The target is an ArsR family transcriptional regulator from Eubacteriales.

Target sequence: MPVFQPPGTINAQTHLPNEDLTLELADFYKVFGDCSRLRILFTLLDNELYVNEIAEILGMSQSAVSHQLRILRQHKLVKVKKEGKTSIYSLGDDHVYRILTQGLEHLSH

Starting nanobody, numbered sequentially along the chain: QVQLVESGGGLVQAGGSLRLSCAASGFTISTYNSHWYRQAPGKEREWVAAISRRGGNTHYADSVKGRFTISRDNAKNTVYLQMNSLKPEDTAVYYCNVRRIDDDDDFHEYWGQGTQVTVSS

A model of the two together, with the target as the first chain:
């Protein structure tokens, strides 16, 4: 007859992301750790914006905004749609929205 | 069937006020982020103001900050631009614009036909 044993205890190491994933996640959070990039991301909350609009909102040059958007897109924090010679930007997904809003909520309590 | 109609433009003396309206039909305006643009004769169309889909975020061009207010009335399916302390430099055709990216990742953008604002000195 089979002998049932209690399920094995889950040790703390089996709930940790592996080392490569942990480093990747740390790099991900470092992208949020820049004031200019955060300001750009906050303009995109529930918005789809052209580069000139982001630049005007933030008082930045279009080239400076484009540089930061390239970094954000590389990390999938924003997405872009091309419309001829112009590009419209939005947040990469709903996870980015939640990360931004939860960070602000944490700081306000 | 989708339509944006601006109204409320006209001739006003410098220092005066106007309220522009942008009424949407054929869709629900609160599911879009909304913008006002303007175009003076011989100039490129320039962005003026934005309001986010949920209405929690408003943004303004530096040239109008503190004088113009964008707002939305979801019950009337209408976006507004309250323009105070008007200057001759504000003379332009004002355009309503709405846009969104839907759940299928498709981009939708609509423009109104514009309303003329003329500010005399």
């Amino acid at each position: 007859m089979p002998v049932f044993q209690p399920p094995g205890t889950i040790n703390a190491q089996t709930h940790l992301p592996n080392e490569d994933l942990t480093l990747e996640l740390a790099d991900f959070y470092k992208v949020f750790g820049d004031c200019s990039r955060l300001r750009i991301l906050f303009t995109l909350l529930d918005n789809e914006l052209y580069v000139n609009e982001i630049a005007e909102i933030l008082g930045m040059s279009q080239s400076a905004v484009s540089h930061q958007l390239r970094i954000l897109r590389q990390h999938k924090l924003v997405k872009v749609k091309k419309e001829g010679k112009t590009s419209i930007y939005s947040l990469g997904d709903d996870h980015v929205y939640r990360i931004l809003t939860q960070g602000l909520e944490h700081l306000s309590h | 069937q989708v339509q944006l109609v601006e109204s409320g433009g006209g001739l006003v003396q410098a220092g005066g006020s106007l309220r522009l309206s942008c009424a949407a039909s054929g869709f629900t305006i609160s599911t879009y982020n909304s913008h006002w643009y303007r175009q003076a004769p011989g100039k490129e169309r320039e962005w003026v103001a934005a309001i986010s889909r949920r209405g929690g975020n408003t943004h303004y061009a530096d040239s109008v900050k503190g004088r113009f207010t964008i707002s939305r009335d979801n019950a009337k399916n209408t976006v507004y631009l309250q323009m105070n302390s008007l200057k001759p430099e504000d003379t332009a055709v004002y355009y309503c614009n709405v846009r969104r990216i839907d759940d299928d990742d498709d981009f939708h953008e609509y423009w109104g036909q514009g309303t003329q604002v003329t500010v005399s000195s």

All structures and binding changes here are computed by a model, not measured.

What happens when the nanobody gets glycine in place of Arg53, arginine in place of Asn57, phenylalanine in place of Arg99 and lysine in place of Arg100? Arg53 forms salt bridges with target Asp46 and Glu48, and Arg99 with Glu53; the other two only graze the target.

Prediction: Binding weakens sharply, so the starting design remains the reference. The model finds no reliable pose, plausibly because two arginines facing acidic residues are gone.

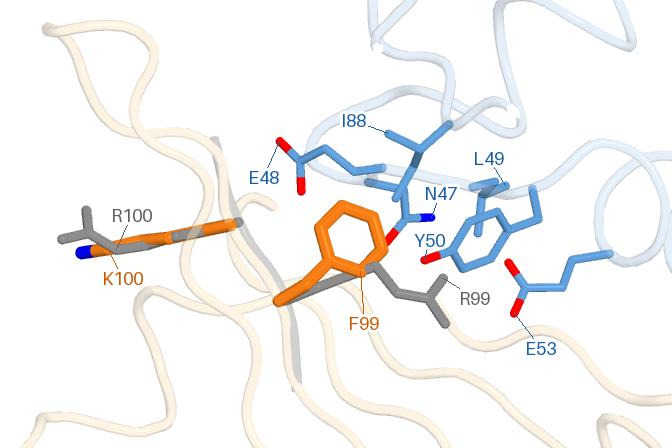
Phenylalanine 99 and lysine 100 overlaid on the reference pose near target Glu48 and Glu53, with old side chains gray, new ones orange and target residues blue. These views use one predicted model apiece and draw its polar contacts as dashes; the text follows the consensus of the predictions, so the two can differ.

How does the binder fare with threonine in place of Ser52, isoleucine in place of Asn57, tryptophan in place of Ile101 and lysine in place of Glu109? The old residues touch target Asp46, Leu45 (barely), Glu48 and Tyr50, respectively.

Prediction: This variant comes out far behind. Its placement is uncertain, so contacts cannot explain why.

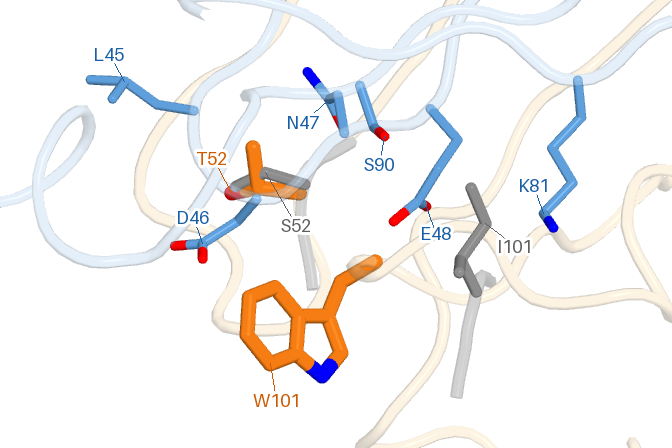
Tryptophan 101 and threonine 52 overlaid on the reference pose near target Asp46 and Glu48.

What about asparagine in place of Ser52, leucine in place of Arg54 and lysine in place of Arg99? Ser52 and Arg54 meet target Asp46, while Arg99 reaches Glu48, Tyr50, Glu53 and Ile88.

Prediction: The variant is much less likely to bind and has no dependable pose. Lysine keeps the charge but may miss the hydrogen bonds of arginine's broad tip.

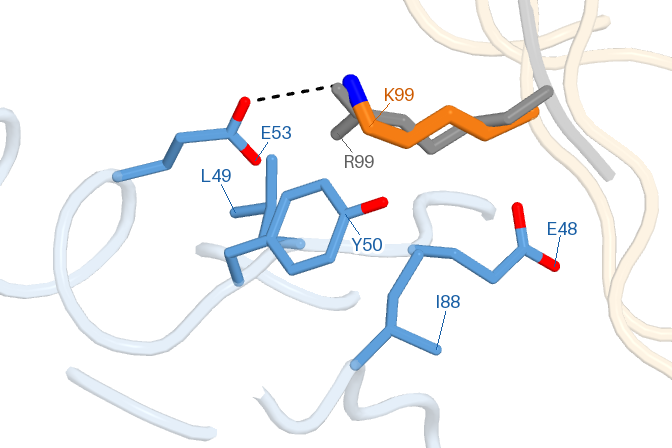
Lysine in place of Arg99, near target Glu48, Tyr50 and Glu53.

What follows from histidine in place of both Asn33 and Arg53, tryptophan in place of Arg54 and arginine in place of Phe107? Asn33 hydrogen-bonds to target Asn47, both arginines pair with Asp46, and Phe107 rests against Glu83 and Ile88.

Prediction: These swaps greatly diminish modelled binding. No clear pose emerges, perhaps because so many contacts are disturbed together.

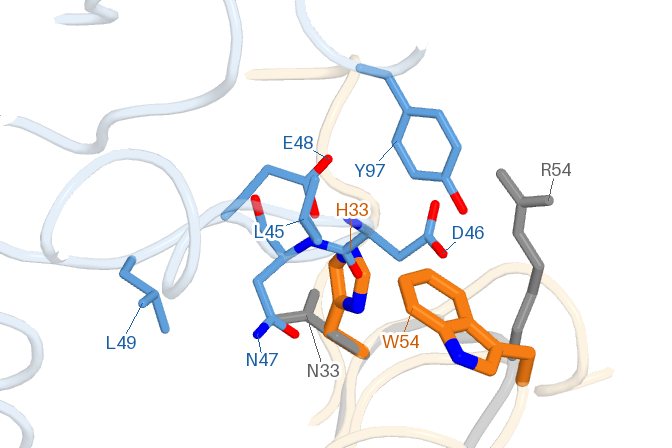
Histidine 33 and tryptophan 54 overlaid on the reference pose near target Asp46, Asn47 and Tyr97.

What is the effect of tyrosine in place of Arg54, asparagine in place of Gly55 and arginine in place of Glu109? Arg54 contacts target Asp46 and Tyr97, Gly55 has no steady partner, and Glu109 hydrogen-bonds to Tyr50.

Prediction: Binding strengthens, and this variant becomes the reference. Arg109 keeps the bond to target Tyr50 and adds a salt bridge to Glu83. Tyr54 lies against target Asp46, which gains hydrogen bonds from binder Ser52 and Asn57 but loses one from Arg53. The charge reversal near Glu83 may help, though it is not tested alone.

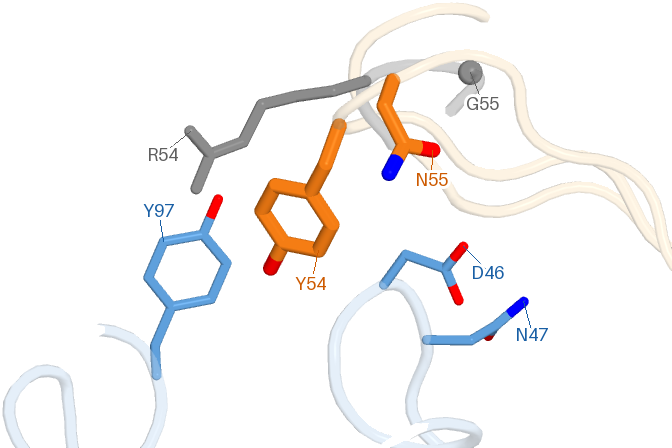
Tyrosine 54 and asparagine 55 near target Asp46, Asn47 and Tyr97.

How does binding respond to serine in place of Ala50, lysine in place of Arg99, glycine in place of Phe107 and asparagine in place of Arg109? Ala50 brushes target Asn47, Phe107 covers Lys81, Glu83 and Ile88, and the arginines pair with Glu53 and Glu83.

Prediction: The variant falls far behind, with no trustworthy pose. Losing Arg99 and the Phe107 ring together may strip the packing around target Ile88.

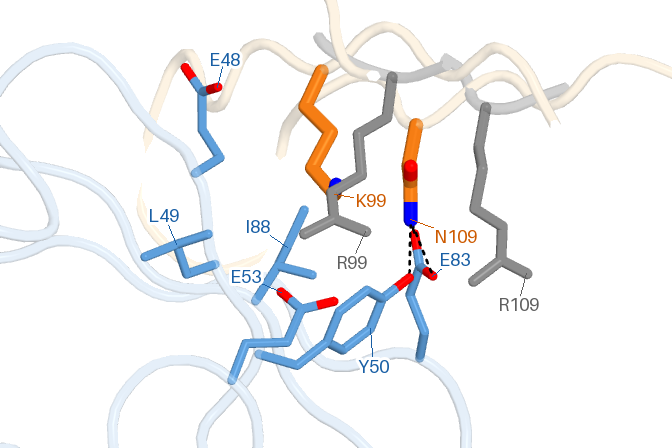
Lysine 99 and asparagine 109 near target Tyr50, Glu53 and Glu83.

What comes of phenylalanine in place of Asn33, arginine in place of His35, glutamine in place of Arg99 and isoleucine in place of Phe107? Asn33 bonds to target Asn47 and Glu48, His35 skims Asn47 and Leu49, and the other two share Ile88.

Prediction: Binding is far less likely, and the model cannot settle on a pose. One possible cause is that neutral glutamine cannot form the salt bridge to target Glu53.

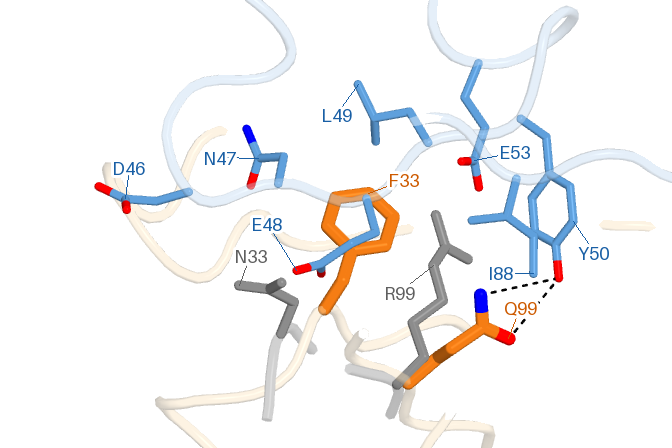
Glutamine 99 and phenylalanine 33 near target Asn47, Glu48 and Glu53.

What if the binder has aspartate in place of Asn33, glutamate in place of Asn55, phenylalanine in place of Arg99 and arginine in place of Ile101? All four old residues touch the target loop from Asp46 to Glu48, Asn55 only lightly.

Prediction: Expected binding drops steeply. The pose is unresolved, but adding acids beside an acidic loop probably causes repulsion.

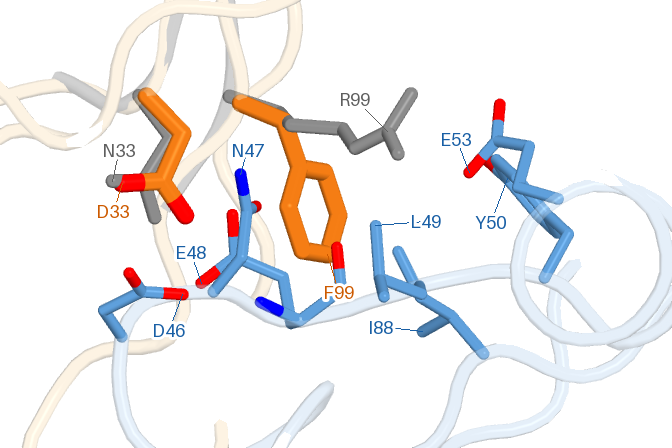
Phenylalanine 99 and aspartate 33 overlaid on the reference pose near target Asn47, Glu48 and Glu53.

How does a variant do with leucine in place of Ile101, serine in place of Asp105 and asparagine in place of both Asp106 and Arg109? Ile101 touches target Glu48, Asp105 pairs with Lys79, and Arg109 with Glu83; Asp106 has no regular contact.

Prediction: It comes out about level, and the reference stays. Both salt bridges disappear, but Leu101 also reaches target Lys81 and Asn109 still bonds to Tyr50. Those bridges therefore seem dispensable here, or their loss is offset.

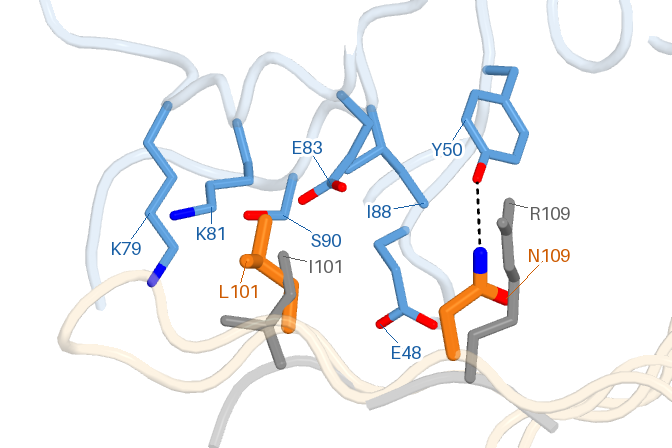
Leucine 101 and asparagine 109 near target Glu48, Tyr50 and Lys81.

What results from threonine in place of Ser52, isoleucine in place of Asn57 and glutamate in place of His108? Ser52 and Asn57 hydrogen-bond to target Asp46, while His108 makes no lasting contact.

Prediction: The swaps boost modelled binding and are carried forward. Thr52 sits against target Asp46 and Asn47, and binder Asn33 and Asn55 gain hydrogen bonds to Asp46. Ile57 only grazes the loop, and Glu108 has no partner. Threonine's extra methyl may improve the fit, although it is not isolated. The same swaps at 52 and 57 appeared in a variant that fell far behind, so context matters.

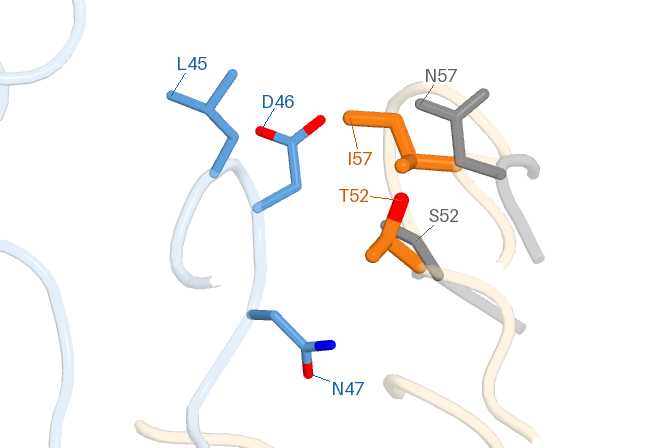
Threonine 52 and isoleucine 57 near target Leu45, Asp46 and Asn47.

What about alanine in place of both Ser34 and Arg109, serine in place of Thr52 and glycine in place of Asn55? Ser34 has no steady contact, Thr52 and Asn55 hold target Asp46, and Arg109 engages Tyr50 and Glu83.

Prediction: Binding weakens greatly. Ser52 hardly reaches target Asp46, and Gly55 and Ala109 lose contact, suggesting that the smaller residues loosen two patches at once.

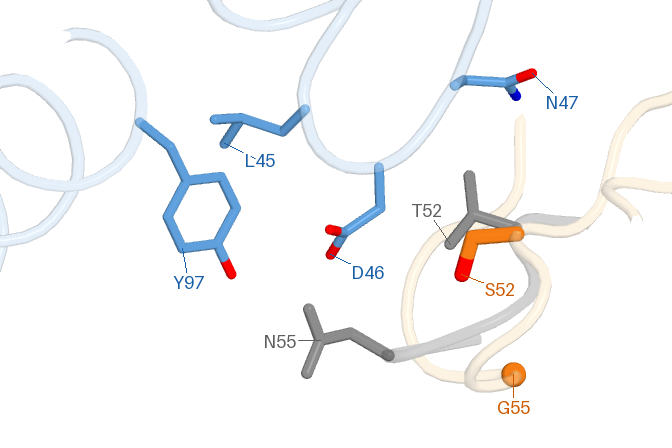
Serine 52 and glycine 55 near target Asp46, Asn47 and Tyr97.

What happens with tyrosine in place of both Thr52 and Asn55, and arginine in place of Ile101? The first two press against target Asp46, and Ile101 against Glu48.

Prediction: This variant is much less likely to bind. It cannot be placed with confidence; two added rings may crowd the target loop.

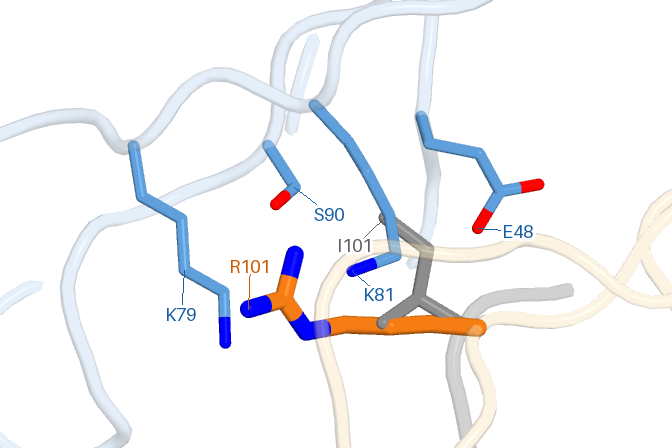
Arginine 101 overlaid on the reference pose near target Glu48, Lys79 and Lys81.

How does the binder respond to arginine in place of Tyr54, tryptophan in place of Ile101, tyrosine in place of Glu108 and alanine in place of Arg109? Tyr54 meets target Asp46, Ile101 meets Glu48, and Arg109 reaches Tyr50 and Glu83; Glu108 lacks a partner.

Prediction: The variant comes out behind. Arg54 regains its salt bridge to target Asp46 and Trp101 spreads across the target's strands, but Ala109 loses both partners. That loss may outweigh the added packing.

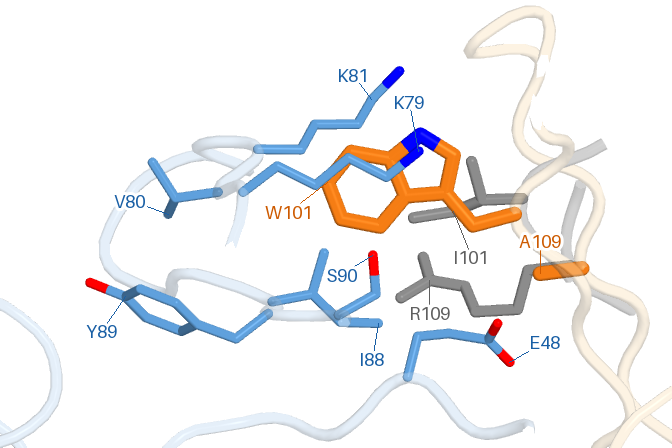
Tryptophan 101 and alanine 109, shown with target Glu48, Lys81 and Ile88.

What is the effect of leucine in place of Arg100, glycine in place of Asp105 and glutamate in place of Arg109? Arg100 brushes target Glu48, Asp105 pairs with Lys79, and Arg109 with Glu83.

Prediction: Computed binding diminishes sharply, leaving no credible pose. Glu109 may repel target Glu83, but the starting design accommodates it, so the other swaps probably contribute.

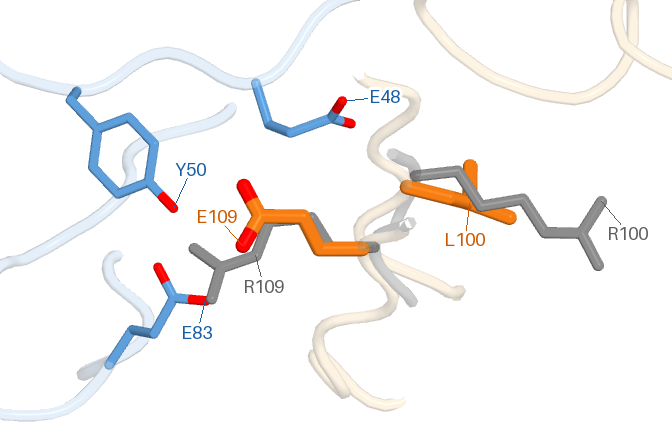
Glutamate 109 and leucine 100 overlaid on the reference pose near target Glu48, Tyr50 and Glu83.

What follows from aspartate in place of Thr52, arginine in place of Ile101 and glutamate in place of Phe107? Thr52 touches target Asp46 and Asn47, Ile101 touches Glu48, and Phe107 covers Lys81, Glu83 and Ile88.

Prediction: The variant lands far behind, its pose in doubt. Like charges may clash, with the new acids near target Asp46 and Glu83, and the arginine near Lys79 and Lys81.

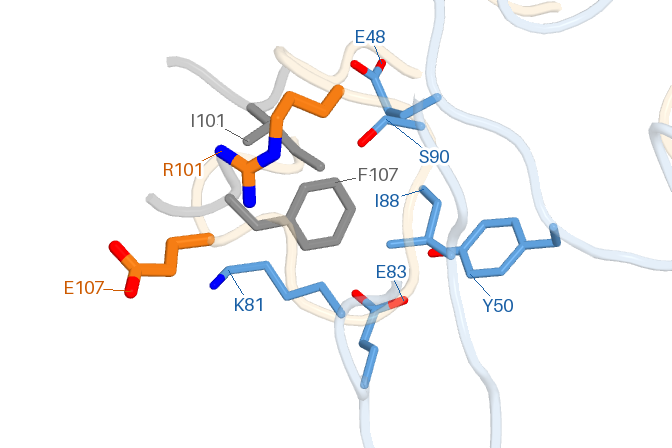
Arginine 101 and glutamate 107 overlaid on the reference pose near target Glu48, Lys81 and Glu83.

What comes of alanine in place of Ser34, leucine in place of Gly56, threonine in place of Asp106 and lysine in place of Arg109? Only Arg109 has steady target contacts, with Tyr50 and Glu83.

Prediction: Binding strengthens, making this the reference. Lys109 keeps both contacts, Leu56 skims target Asp46, and binder Arg53 gains a salt bridge to Asp46. Ala34 and Thr106 have no steady partners, so the benefit may come indirectly through loop shape.

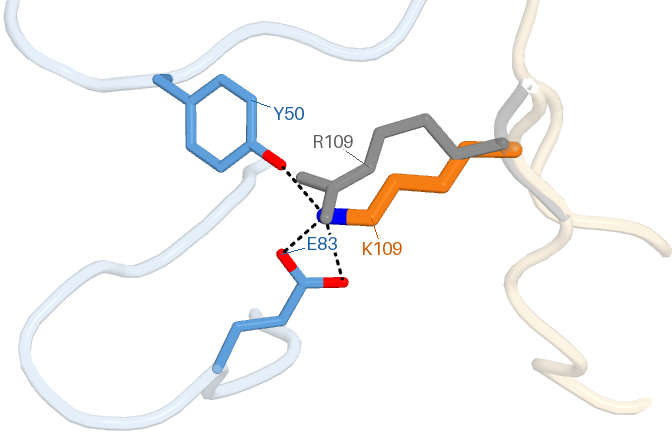
Lysine in place of Arg109, near target Tyr50 and Glu83.

This last variant is the best overall, far ahead of the start in the prediction: QVQLVESGGGLVQAGGSLRLSCAASGFTISTYNAHWYRQAPGKEREWVAAITRYNLITHYADSVKGRFTISRDNAKNTVYLQMNSLKPEDTAVYYCNVRRIDDDDTFEKYWGQGTQVTVSS

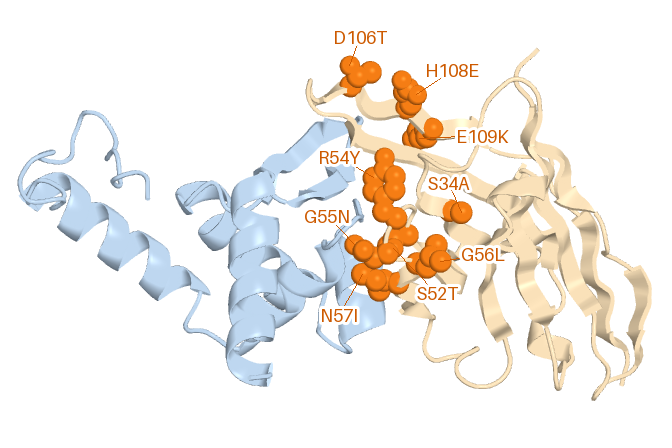
The final complex, with the target pale blue, the binder pale orange and side chains that differ from the start as orange spheres.

The predictions favor a binder that surrounds the target's acidic loop, Asp46 to Glu48, with hydrogen bonds and positive charge, supplied by Asn33, Thr52, Arg53, Tyr54 and Asn55. Binder Arg99 links this loop to target Tyr50, Glu53 and Ile88; every variant replacing it falls far behind, though always alongside other swaps.

They also favor hydrophobic Ile101 and Phe107 against target Glu48 and the neighboring strands, and a hydrogen-bonding residue at 109 for target Tyr50, with lysine or arginine also reaching Glu83. Framework Tyr37 and Trp47 contact the target helix bearing Glu53 but are never varied. Judging from combined swaps, avoid acids or added crowding beside the acidic loop, arginine at 101, loss of the ring at 107 and alanine at 109.